Shaping a helical minibinder against Vibrio vulnificus VV0948

The site on UPF0319 protein VV0948 from Vibrio vulnificus poses a problem of mixed chemistry. Leucine, phenylalanine and methionine side chains lie among charged groups and exposed loop backbone, so a binder must cover nonpolar surface while compensating polar atoms for the water they lose.

The target sequence is: ANLTLQKEITPQIVNGEGVTLQEVHNGNRIELKPGHNQIAVTIGQIVFEDGKRRKFDSQPLLLEFVAKPEQALTLEYGKFRTIDDAKKFENNPTVHLTDAQGNPVAFTMVQLYKGGLQGFRDYEREVADYNAQKAQKADSAPLVNHDPKAMDLKTAFKEMTRQEQQAFMQWAMQNLK

The starting design, a minibinder of 83 residues, is: NEKERIIRKIIKDLEELIEILFRLFFSEDKEIMRELVEKAFKLVVKIDPLVVRAKNKYYKRRFQRLLRIYRYLKSNFEFMEEQ

The two are predicted to dock like this:
């Protein structure tokens, strides 16, 4: 089975592992196993606020679905124009999974929400944590950012001088686990 | 041995990638940023098959984390260029 992704959709995790460059064919297609698949994707597009261009980056969306052998699937979403539309999308994200005939394919979806710098998120850990919580039958409401430290750090980083930001980022990149 | 040599190449290339990403993150000059994005891309293309060949989960994970940072910074640069 394979999945073709709309230009604005980036595959981040496939079945628990990060997606390598070699795994993305023609810049927009990934291979899936027959049967159950779990993928995490992010959406990025330009939006407008008061006439100004802004970059919208979604939280990771974690999808689960069953793929038939040799099935060709397509994942798409409705692009939007304004920052208000982006806020609506963030509150209630909507994507469309279809087969080669354009028929909808059943899937479940949750949004993984966590504060912090987007490029530094550990999506593999976040997906693993979600799966562990689901297996325990704990209250599995969509993940909400429960890390007030991460929120405080983002604010603190913005208030640093440029030199302080540079020192922190160099340390962080060298100390990534 | 062969795996040890591959891993040493990965470590060296990852260290170089970290330096380039650090410079890209704090660069304000569009021409320098373009050069750094291109240099980082060449490293990423070089490291990806080495990490696969090494079959080492620790270095694969480290590379994936840096690759995600690279994609974020590249996307920010491309957004700036489109103005």
């Amino acid at each position: 089975a394979n999945l073709t992704l709309q230009k604005e959709i980036t595959p981040q995790i496939v079945n628990g592992e990060g997606v390598t460059l070699q795994e993305v064919h023609n810049g927009n297609r990934i291979e899936l196993k027959p049967g159950h698949n779990q993928i995490a994707v992010t959406i990025g597009q330009i939006v407008f606020e008061d006439g100004k261009r802004r970059k919208f980056d979604s939280q990771p969306l974690l999808l689960e679905f069953v793929a038939k052998p040799e099935q060709a699937l397509t994942l798409e979403y409705g692009k939007f124009r304004t920052i208000d539309d982006a806020k609506k999308f963030e509150n209630n994200p909507t994507v469309h999974l279809t087969d080669a005939q354009g028929n909808p394919v059943a899937f479940t979806m949750v949004q993984l929400y966590k504060g912090g710098l987007q490029g530094f998120r550990d999506y593999e850990r976040e997906v693993a944590d979600y799966n562990a919580q689901k297996a325990q039958k704990a209250d599995s409401a969509p993940l909400v950012n429960h890390d007030p430290k991460a929120m405080d750090l983002k604010t603190a980083f913005k208030e640093m001088t440029r030199q302080e930001q540079q020192a922190f980022m160099q340390w962080a990149m060298q100390n990534l686990k | 041995n062969e795996k040890e040599r591959i891993i040493r190449k990965i470590i060296k290339d990852l260290e170089e990638l970290i330096e380039i990403l650090f410079r890209l993150f704090f660069s304000e000059d569009k021409e320098i940023m373009r050069e750094l994005v291109e240099k980082a891309f060449k490293l990423v293309v070089k490291i990806d098959p080495l990490v696969v060949r090494a079959k080492n989960k620790y270095y694969k994970r480290r590379f994936q984390r840096l690759l995600r940072i690279y994609r974020y910074l590249k996307s920010n640069f491309e957004f700036m260029e489109e103005q």

All structures and outcomes described here are computed predictions, and none is an experimental measurement. Each step applies several swaps to the working design, the best binder so far, and is judged against it.

1. With D48L and Q83E, the design ranks about the same, and neither swap is kept. In helix 2, Asp48 hydrogen-bonds to the backbone of target Leu21 and Gln22, whereas leucine only rests against Leu21. New nonpolar contact from binder Phe41 and Val45 may offset the lost bonds. Terminal residue 83 grazes target Arg53 in either form.

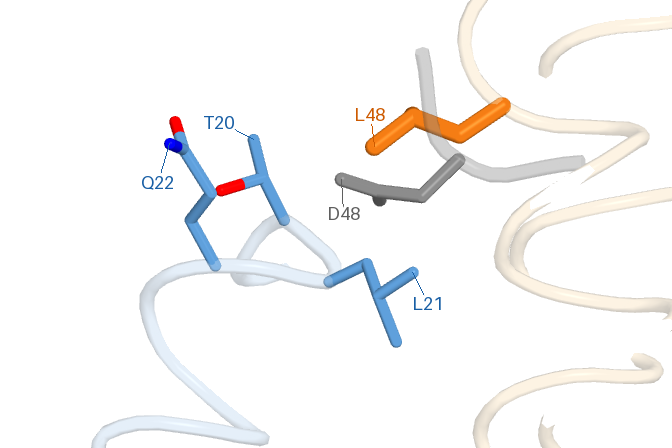
D48L beside target Thr20, Leu21 and Gln22, with the old side chain gray, the new one orange and target residues blue. The close-ups each come from a single predicted structure, whose polar contacts are dashed; only those that persist from model to model count as bonds in the text.

2. F26N, D48M and R71I lower the predicted affinity and are dropped. Previously, Phe26 in helix 1 covers target Gln166 and Met169, Asp48 bonds to target backbone, and Arg71 skims target Leu21. The variant cannot be placed reliably, so the cost of losing both the ring and the carboxylate is only an inference.

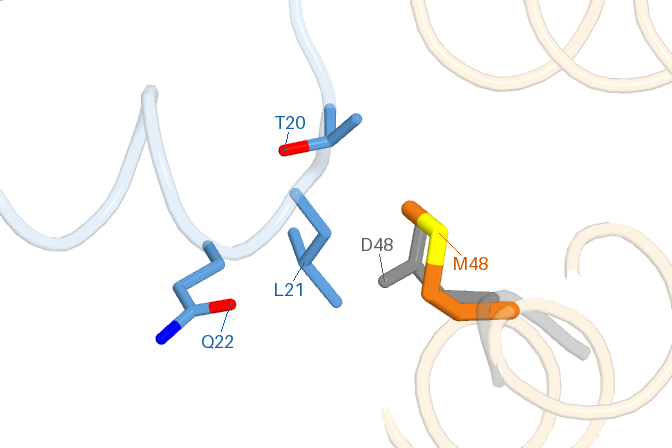
D48M near target Thr20, Leu21 and Gln22.

3. The helix 3 pair R62F and R65Q ranks worse and is discarded. Arg62 hardly reaches the target, but Arg65 forms a salt bridge with target Asp122 and a hydrogen bond to the Phe120 backbone. The shorter glutamine may not reproduce this arrangement, although the new binding geometry is uncertain.

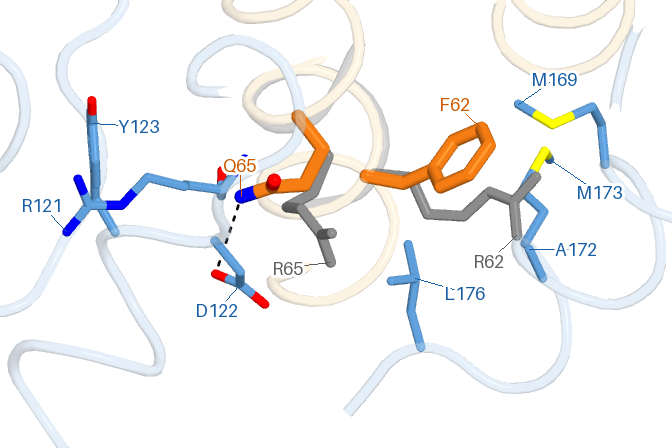
R65Q and R62F amid target Arg121, Asp122, Met173 and Leu176.

4. R61Y, I69T and R71Q leave the ranking essentially level, so the starting design stays. In helix 3, Tyr61 trades salt bridges with target Asp122 and Glu124 for packing on both and a hydrogen bond to Asp122, while removing a like charge near target Arg125. Thr69 still meets target Phe120 and bonds to the Gly119 backbone, and Gln71 has no lasting partner. Gains and losses may cancel.

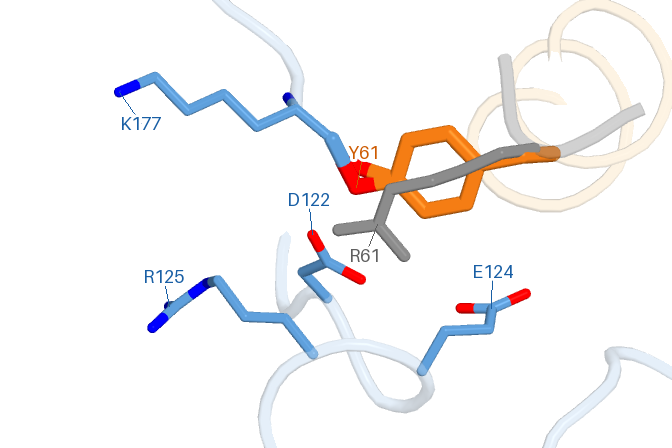
R61Y with target Asp122, Glu124, Arg125 and Lys177.

5. F25W, F26S and Q83Y probably rank lower and are set aside. Both original phenylalanines lie against target Met169, while Gln83 is peripheral. Enlarging one ring and removing its neighbor could spoil the fit of helix 1, but no dependable pose supports this.

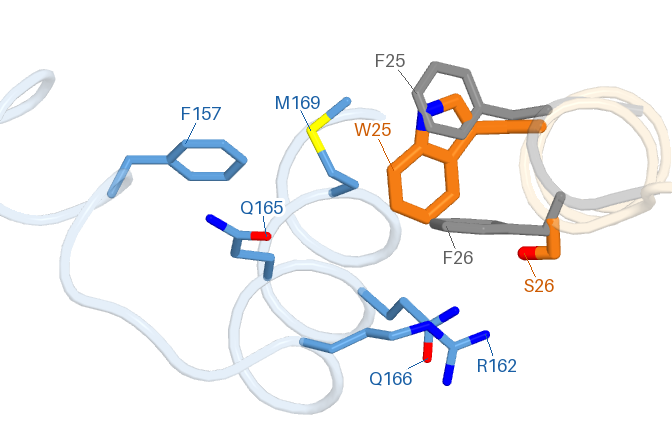
F25W and F26S near target Phe157, Arg162, Gln166 and Met169.

6. R8A, F22M and Q64T are predicted to bind far better, and this variant becomes the working design. In helix 3, Gln64 touches only target Gly18, whereas Thr64 also meets Val19 and hydrogen-bonds to Glu124. Threonine's methyl and hydroxyl groups plausibly suit this mixed surface. In helix 1, Met22 gives up contact with target Gln170, and position 8 remains unengaged. Binder Lys57 gains a salt bridge to target Glu17, and Phe25 reaches target Phe120. No single swap can be credited.

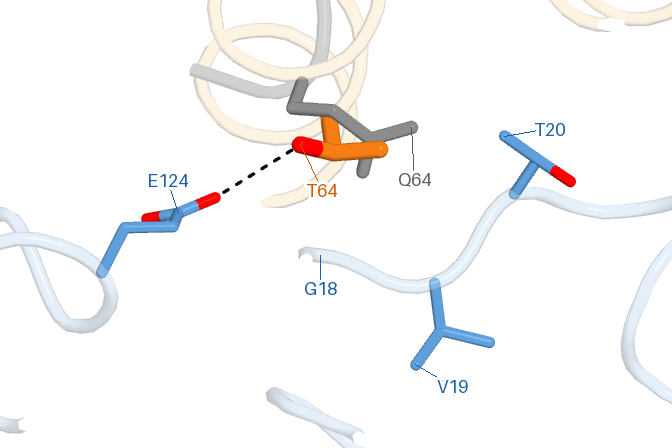
Q64T among target Gly18, Val19, Thr20 and Glu124.

7. Predicted affinity hardly moves with R23K, R61Y and E82S, which are not adopted. Lys23 reaches target Met160, while Tyr61 and Ser82 replace salt bridges with hydrogen bonds, to target Asp122 and Arg53 respectively. New contacts along helix 1 may balance the lost ion pairs.

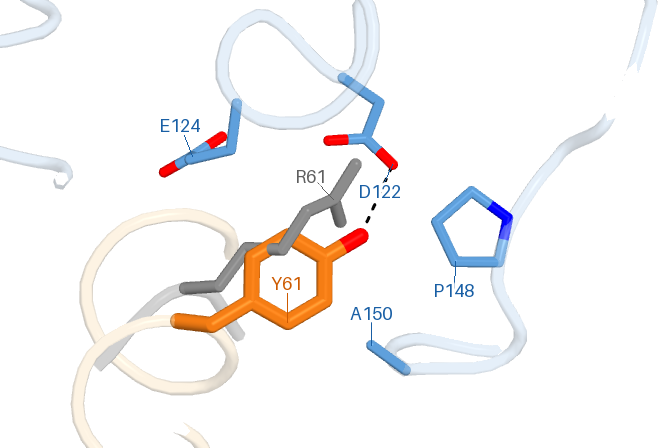
R61Y beside target Asp122, Glu124, Pro148 and Ala150.

8. T64Q, L67S and F79E rank far worse and are rejected. In the working design, Thr64 bonds to target Glu124, Leu67 meets target Leu21, and Phe79 lies across target Ile46, Arg53, Arg54 and Lys55. Glutamate might seem suited to that basic strand, but arginine and lysine also offer long hydrocarbon stems to a ring. Lost packing along helix 3 is a plausible cause, though the variant's placement is unresolved.

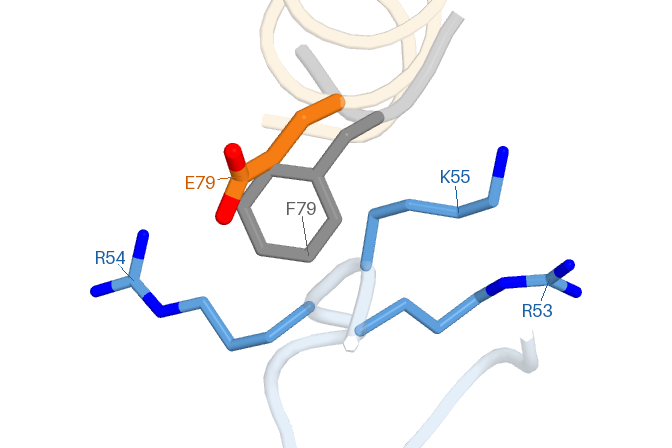
F79E against target Arg53, Arg54 and Lys55.

9. I11E, R61Y and L67F are predicted to destabilize the complex and are not retained. Position 11 stays out of contact, and Tyr61 again hydrogen-bonds to target Asp122. Phe67 spreads from target Leu21 onto Thr20, while binder Asp48 and Lys60 lose their hold on that threonine, suggesting that the ring crowds its neighbors.

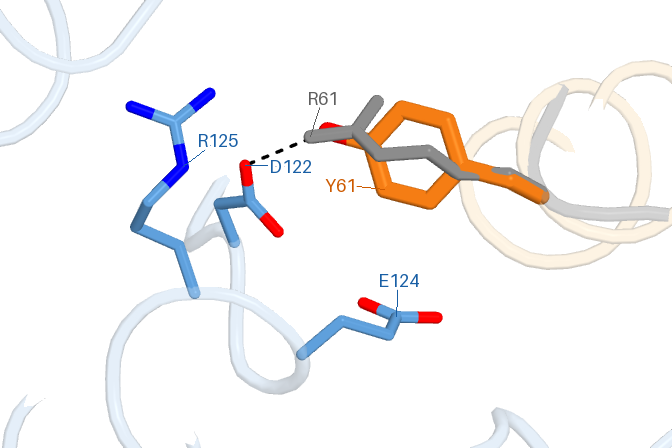
R61Y near target Asp122, Glu124 and Arg125.

10. The combination K60H, R61H and R65M ranks lower, leaving the working design unchanged. Salt bridges from Lys60 to target Glu17 and Glu23 disappear, as do those from both arginines to target Asp122. His61 supplies hydrogen bonds, but Met65 loses the bond to the target Phe120 backbone. Removing so much positive charge probably suits this acidic surface poorly.

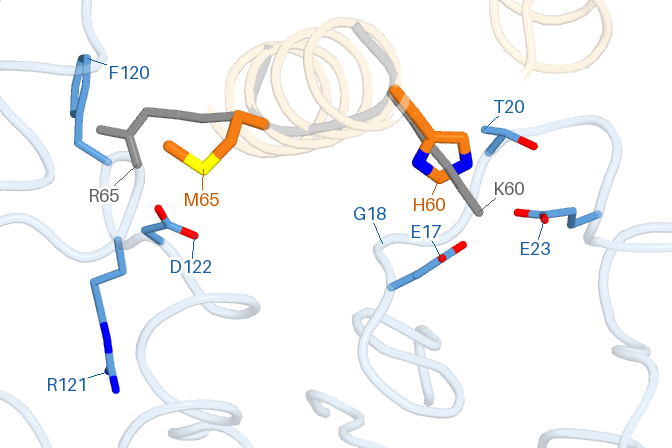
R65M and K60H with target Glu17, Glu23, Phe120 and Asp122.

11. R65Y and I69Q make no appreciable difference to the ranking and are passed over. Tyr65 loses the salt bridge to target Asp122 but keeps the packing there and the hydrogen bond to the Phe120 backbone. Gln69 exchanges contact with target Phe120 for a bond to the Gly119 backbone. Charge at position 65 thus seems dispensable, although a shifted pose complicates the comparison.

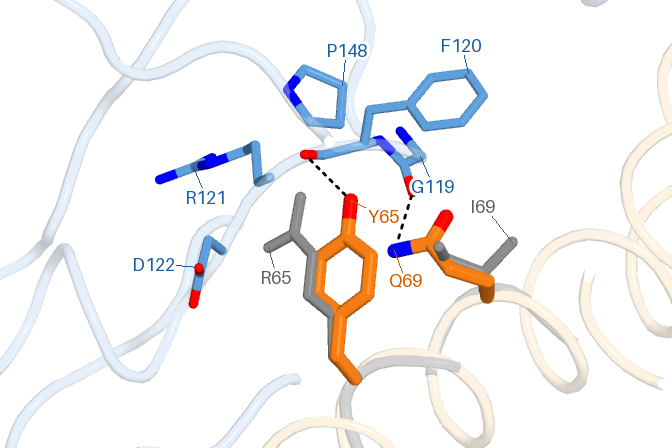
R65Y and I69Q along target Gly119, Phe120, Arg121 and Asp122.

12. After D48L, V52L and Y72R, predicted affinity is far lower, and the swaps are abandoned. No trustworthy pose emerges. Beforehand, Asp48 and Val52 engage target Gln22, and Tyr72 in helix 3 covers target Gly119 and Phe120, where glycine leaves room for a flat ring. Since D48L is tolerated in step 1, suspicion falls mainly on the other two swaps.

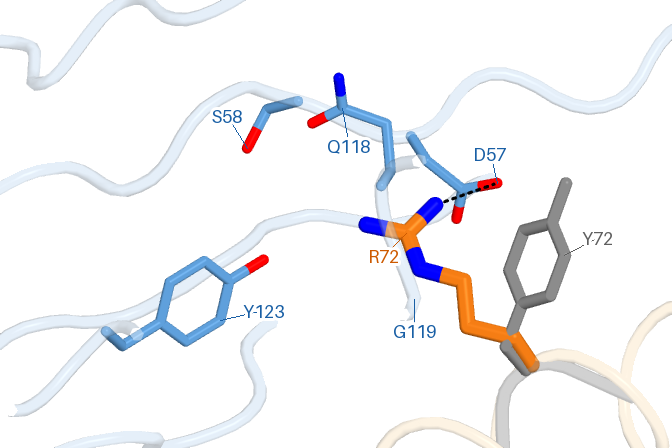
Y72R near target Gln118, Gly119 and Tyr123.

13. P49K, R65Q and L67F are predicted to bind worse and go no further. Position 49 still only brushes target Gln22. Gln65 hydrogen-bonds to target Asp122 but gives up the salt bridge and the bond to the Phe120 backbone. Phe67 again extends onto target Thr20 as helix 2 loses contacts. Either of the last two swaps could be responsible, echoing steps 3 and 9.

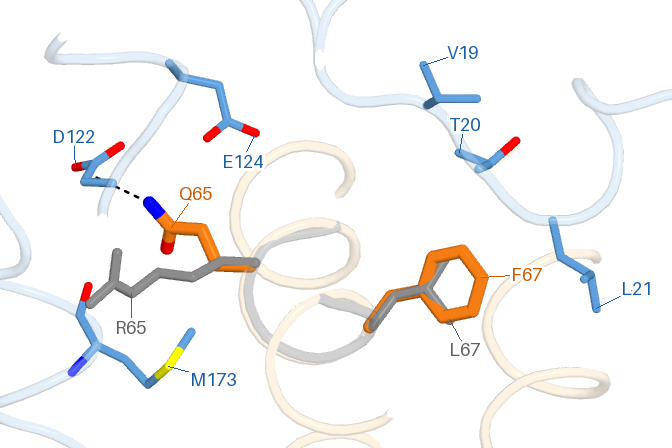
R65Q and L67F with target Thr20, Leu21, Asp122 and Met173.

14. F63L and N76Q, both in helix 3, rank far lower and are discarded. Leu63 scarcely reaches target Thr20, which the ring had covered, and position 76 moves its faint contact from target Lys55 to Asp152. Binder Arg68 also loses its hydrogen bond to target Gln12. These modest changes do not fully explain so large a decline.

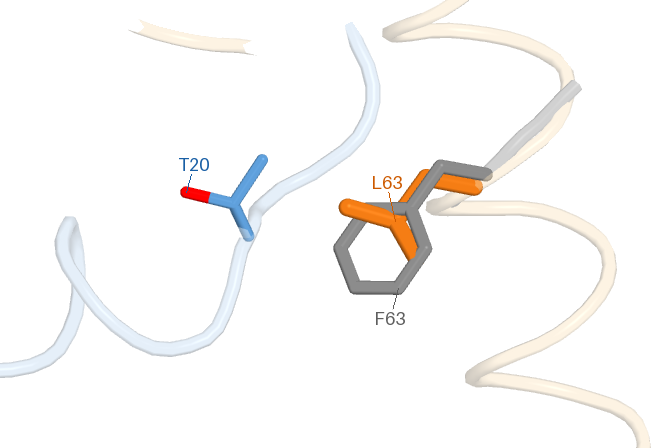
F63L beside target Thr20.

15. With I11E, K30L and I69V, predicted affinity is about unchanged, and the working design stands. Positions 11 and 30 make no persistent target contact. The smaller Val69 retains packing on target Phe120, and its backbone bonds to that of target Gly119. Binder Arg65 loses its bond to the target Phe120 backbone, so that bond alone does not appear decisive.

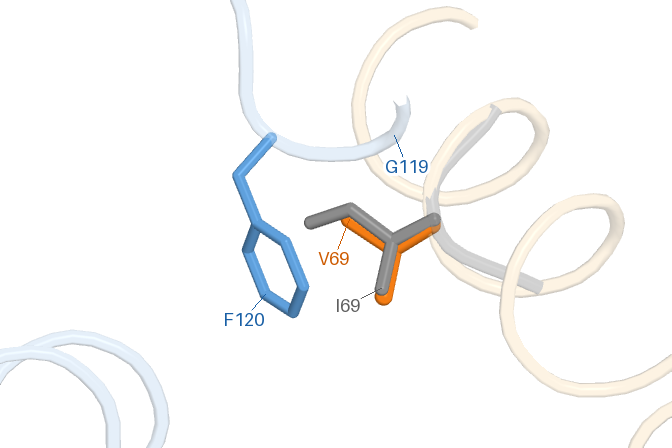
I69V next to target Gly119 and Phe120.

16. K30I and R61Y rank slightly better and are carried forward. Position 30 in helix 2 remains unengaged. Tyr61 replaces the salt bridge to target Asp122 with a hydrogen bond and lays its ring against Asp122 and Glu124, while binder Arg68 gains contact with target Gly119. The broader packing may help, but R61Y brings no net gain in its earlier combinations.

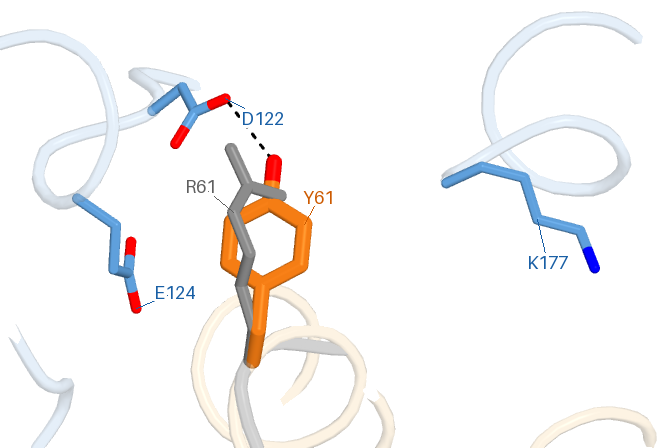
R61Y against target Asp122, Glu124 and Lys177.

17. I18M, M22F and Y61R give lower predicted affinity and are dropped. In helix 1, residue 18 moves from target Met173 to Leu176, and Phe22 settles on target Met169, which methionine had only grazed. Arg61 recovers the salt bridge to target Asp122 but forfeits the ring's packing. This fits a mild preference for tyrosine, although the helix 1 swaps may matter as much.

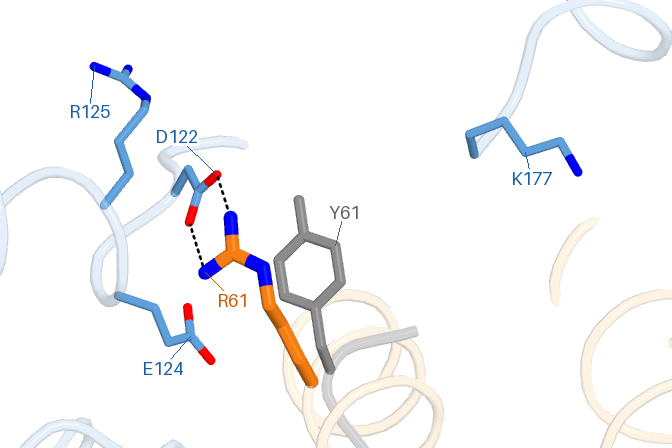
Y61R with target Asp122, Glu124, Arg125 and Lys177.

18. K9E, E38D and F41W are predicted to stabilize the complex slightly and join the working design. In helix 2, Trp41 reaches target Leu21, where phenylalanine made no sustained contact. Positions 9 and 38 stay unengaged, so extra burial of that leucine by the larger ring is the simplest inference, though it is not tested alone.

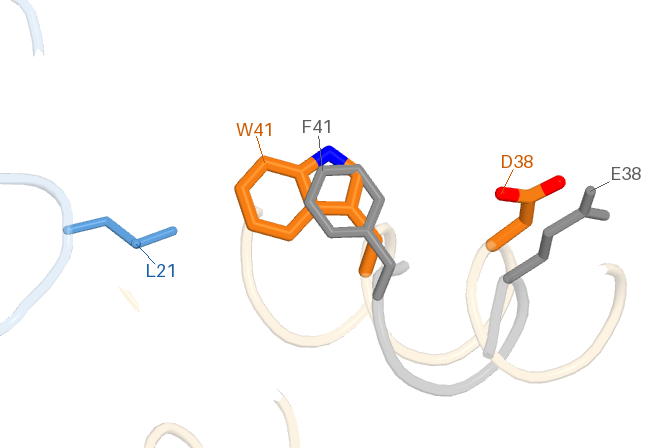
F41W and E38D, shown with target Leu21.

19. P49N, F63Y and I69A rank slightly higher and are kept. Asn49 hydrogen-bonds to target Gln22, which proline had only skimmed, and Tyr63 preserves aromatic contact with target Thr20. Ala69 still touches target Phe120 and forms a main-chain hydrogen bond with Gly119. Binder Leu73 now meets target Phe120, and Arg68 bonds to the target Arg121 backbone, suggesting that a small side chain lets the loop settle closer.

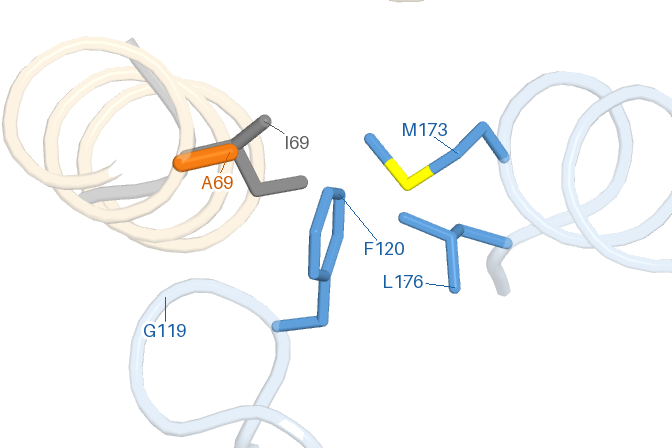
I69A near target Gly119, Phe120, Met173 and Leu176.

The design from step 19 is the best overall. It ranks far better than the start, has a confidently predicted interface, and carries R8A, K9E, F22M, K30I, E38D, F41W, P49N, R61Y, F63Y, Q64T and I69A.

Its sequence is: NEKERIIAEIIKDLEELIEILMRLFFSEDIEIMRELVDKAWKLVVKIDNLVVRAKNKYYKYRYTRLLRAYRYLKSNFEFMEEQ

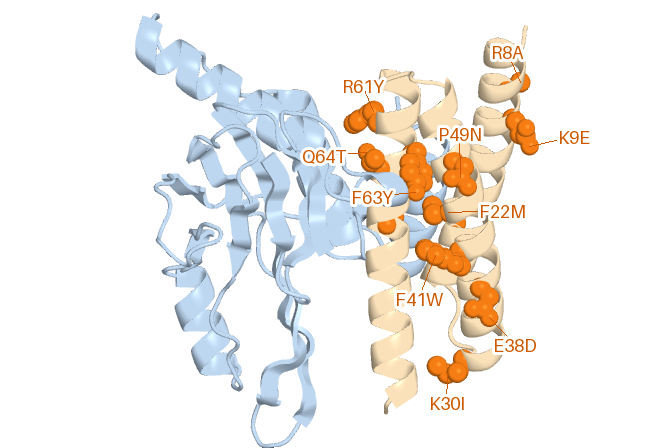
The whole final complex, with the target pale blue, the binder pale orange and side chains that differ from the start as orange spheres.

The predictions favor an interface carried mainly by binder helix 3. Lys57 and Lys60 supply positive charge to target Glu17, while Tyr61, Thr64, Arg65 and Arg68 combine packing with polar bonds around target Asp122, Glu124 and the nearby backbone. Position 69 tolerates several side chains, with alanine in the best design. Aromatic rings at binder positions 63, 72 and 79 cover target Thr20, the Gly119 and Phe120 loop, and the basic strand, respectively. Binder Trp41, Val44 and Leu67 give target Leu21 nonpolar surroundings, with Asp48 and Asn49 adding hydrogen bonds alongside. Hydrophobic residues at 18, 22, 25 and 26 in helix 1 cover target Phe120 and the helix bearing Met169 and Met173.

Because the swaps come in groups, the cautions are inferences. The predictions disfavor variants that remove the ring at binder position 26, 63, 72 or 79, replace Leu67 with phenylalanine or serine, or put glutamine or methionine at 65. They are more forgiving when a salt bridge gives way to a tyrosine that both packs and hydrogen-bonds.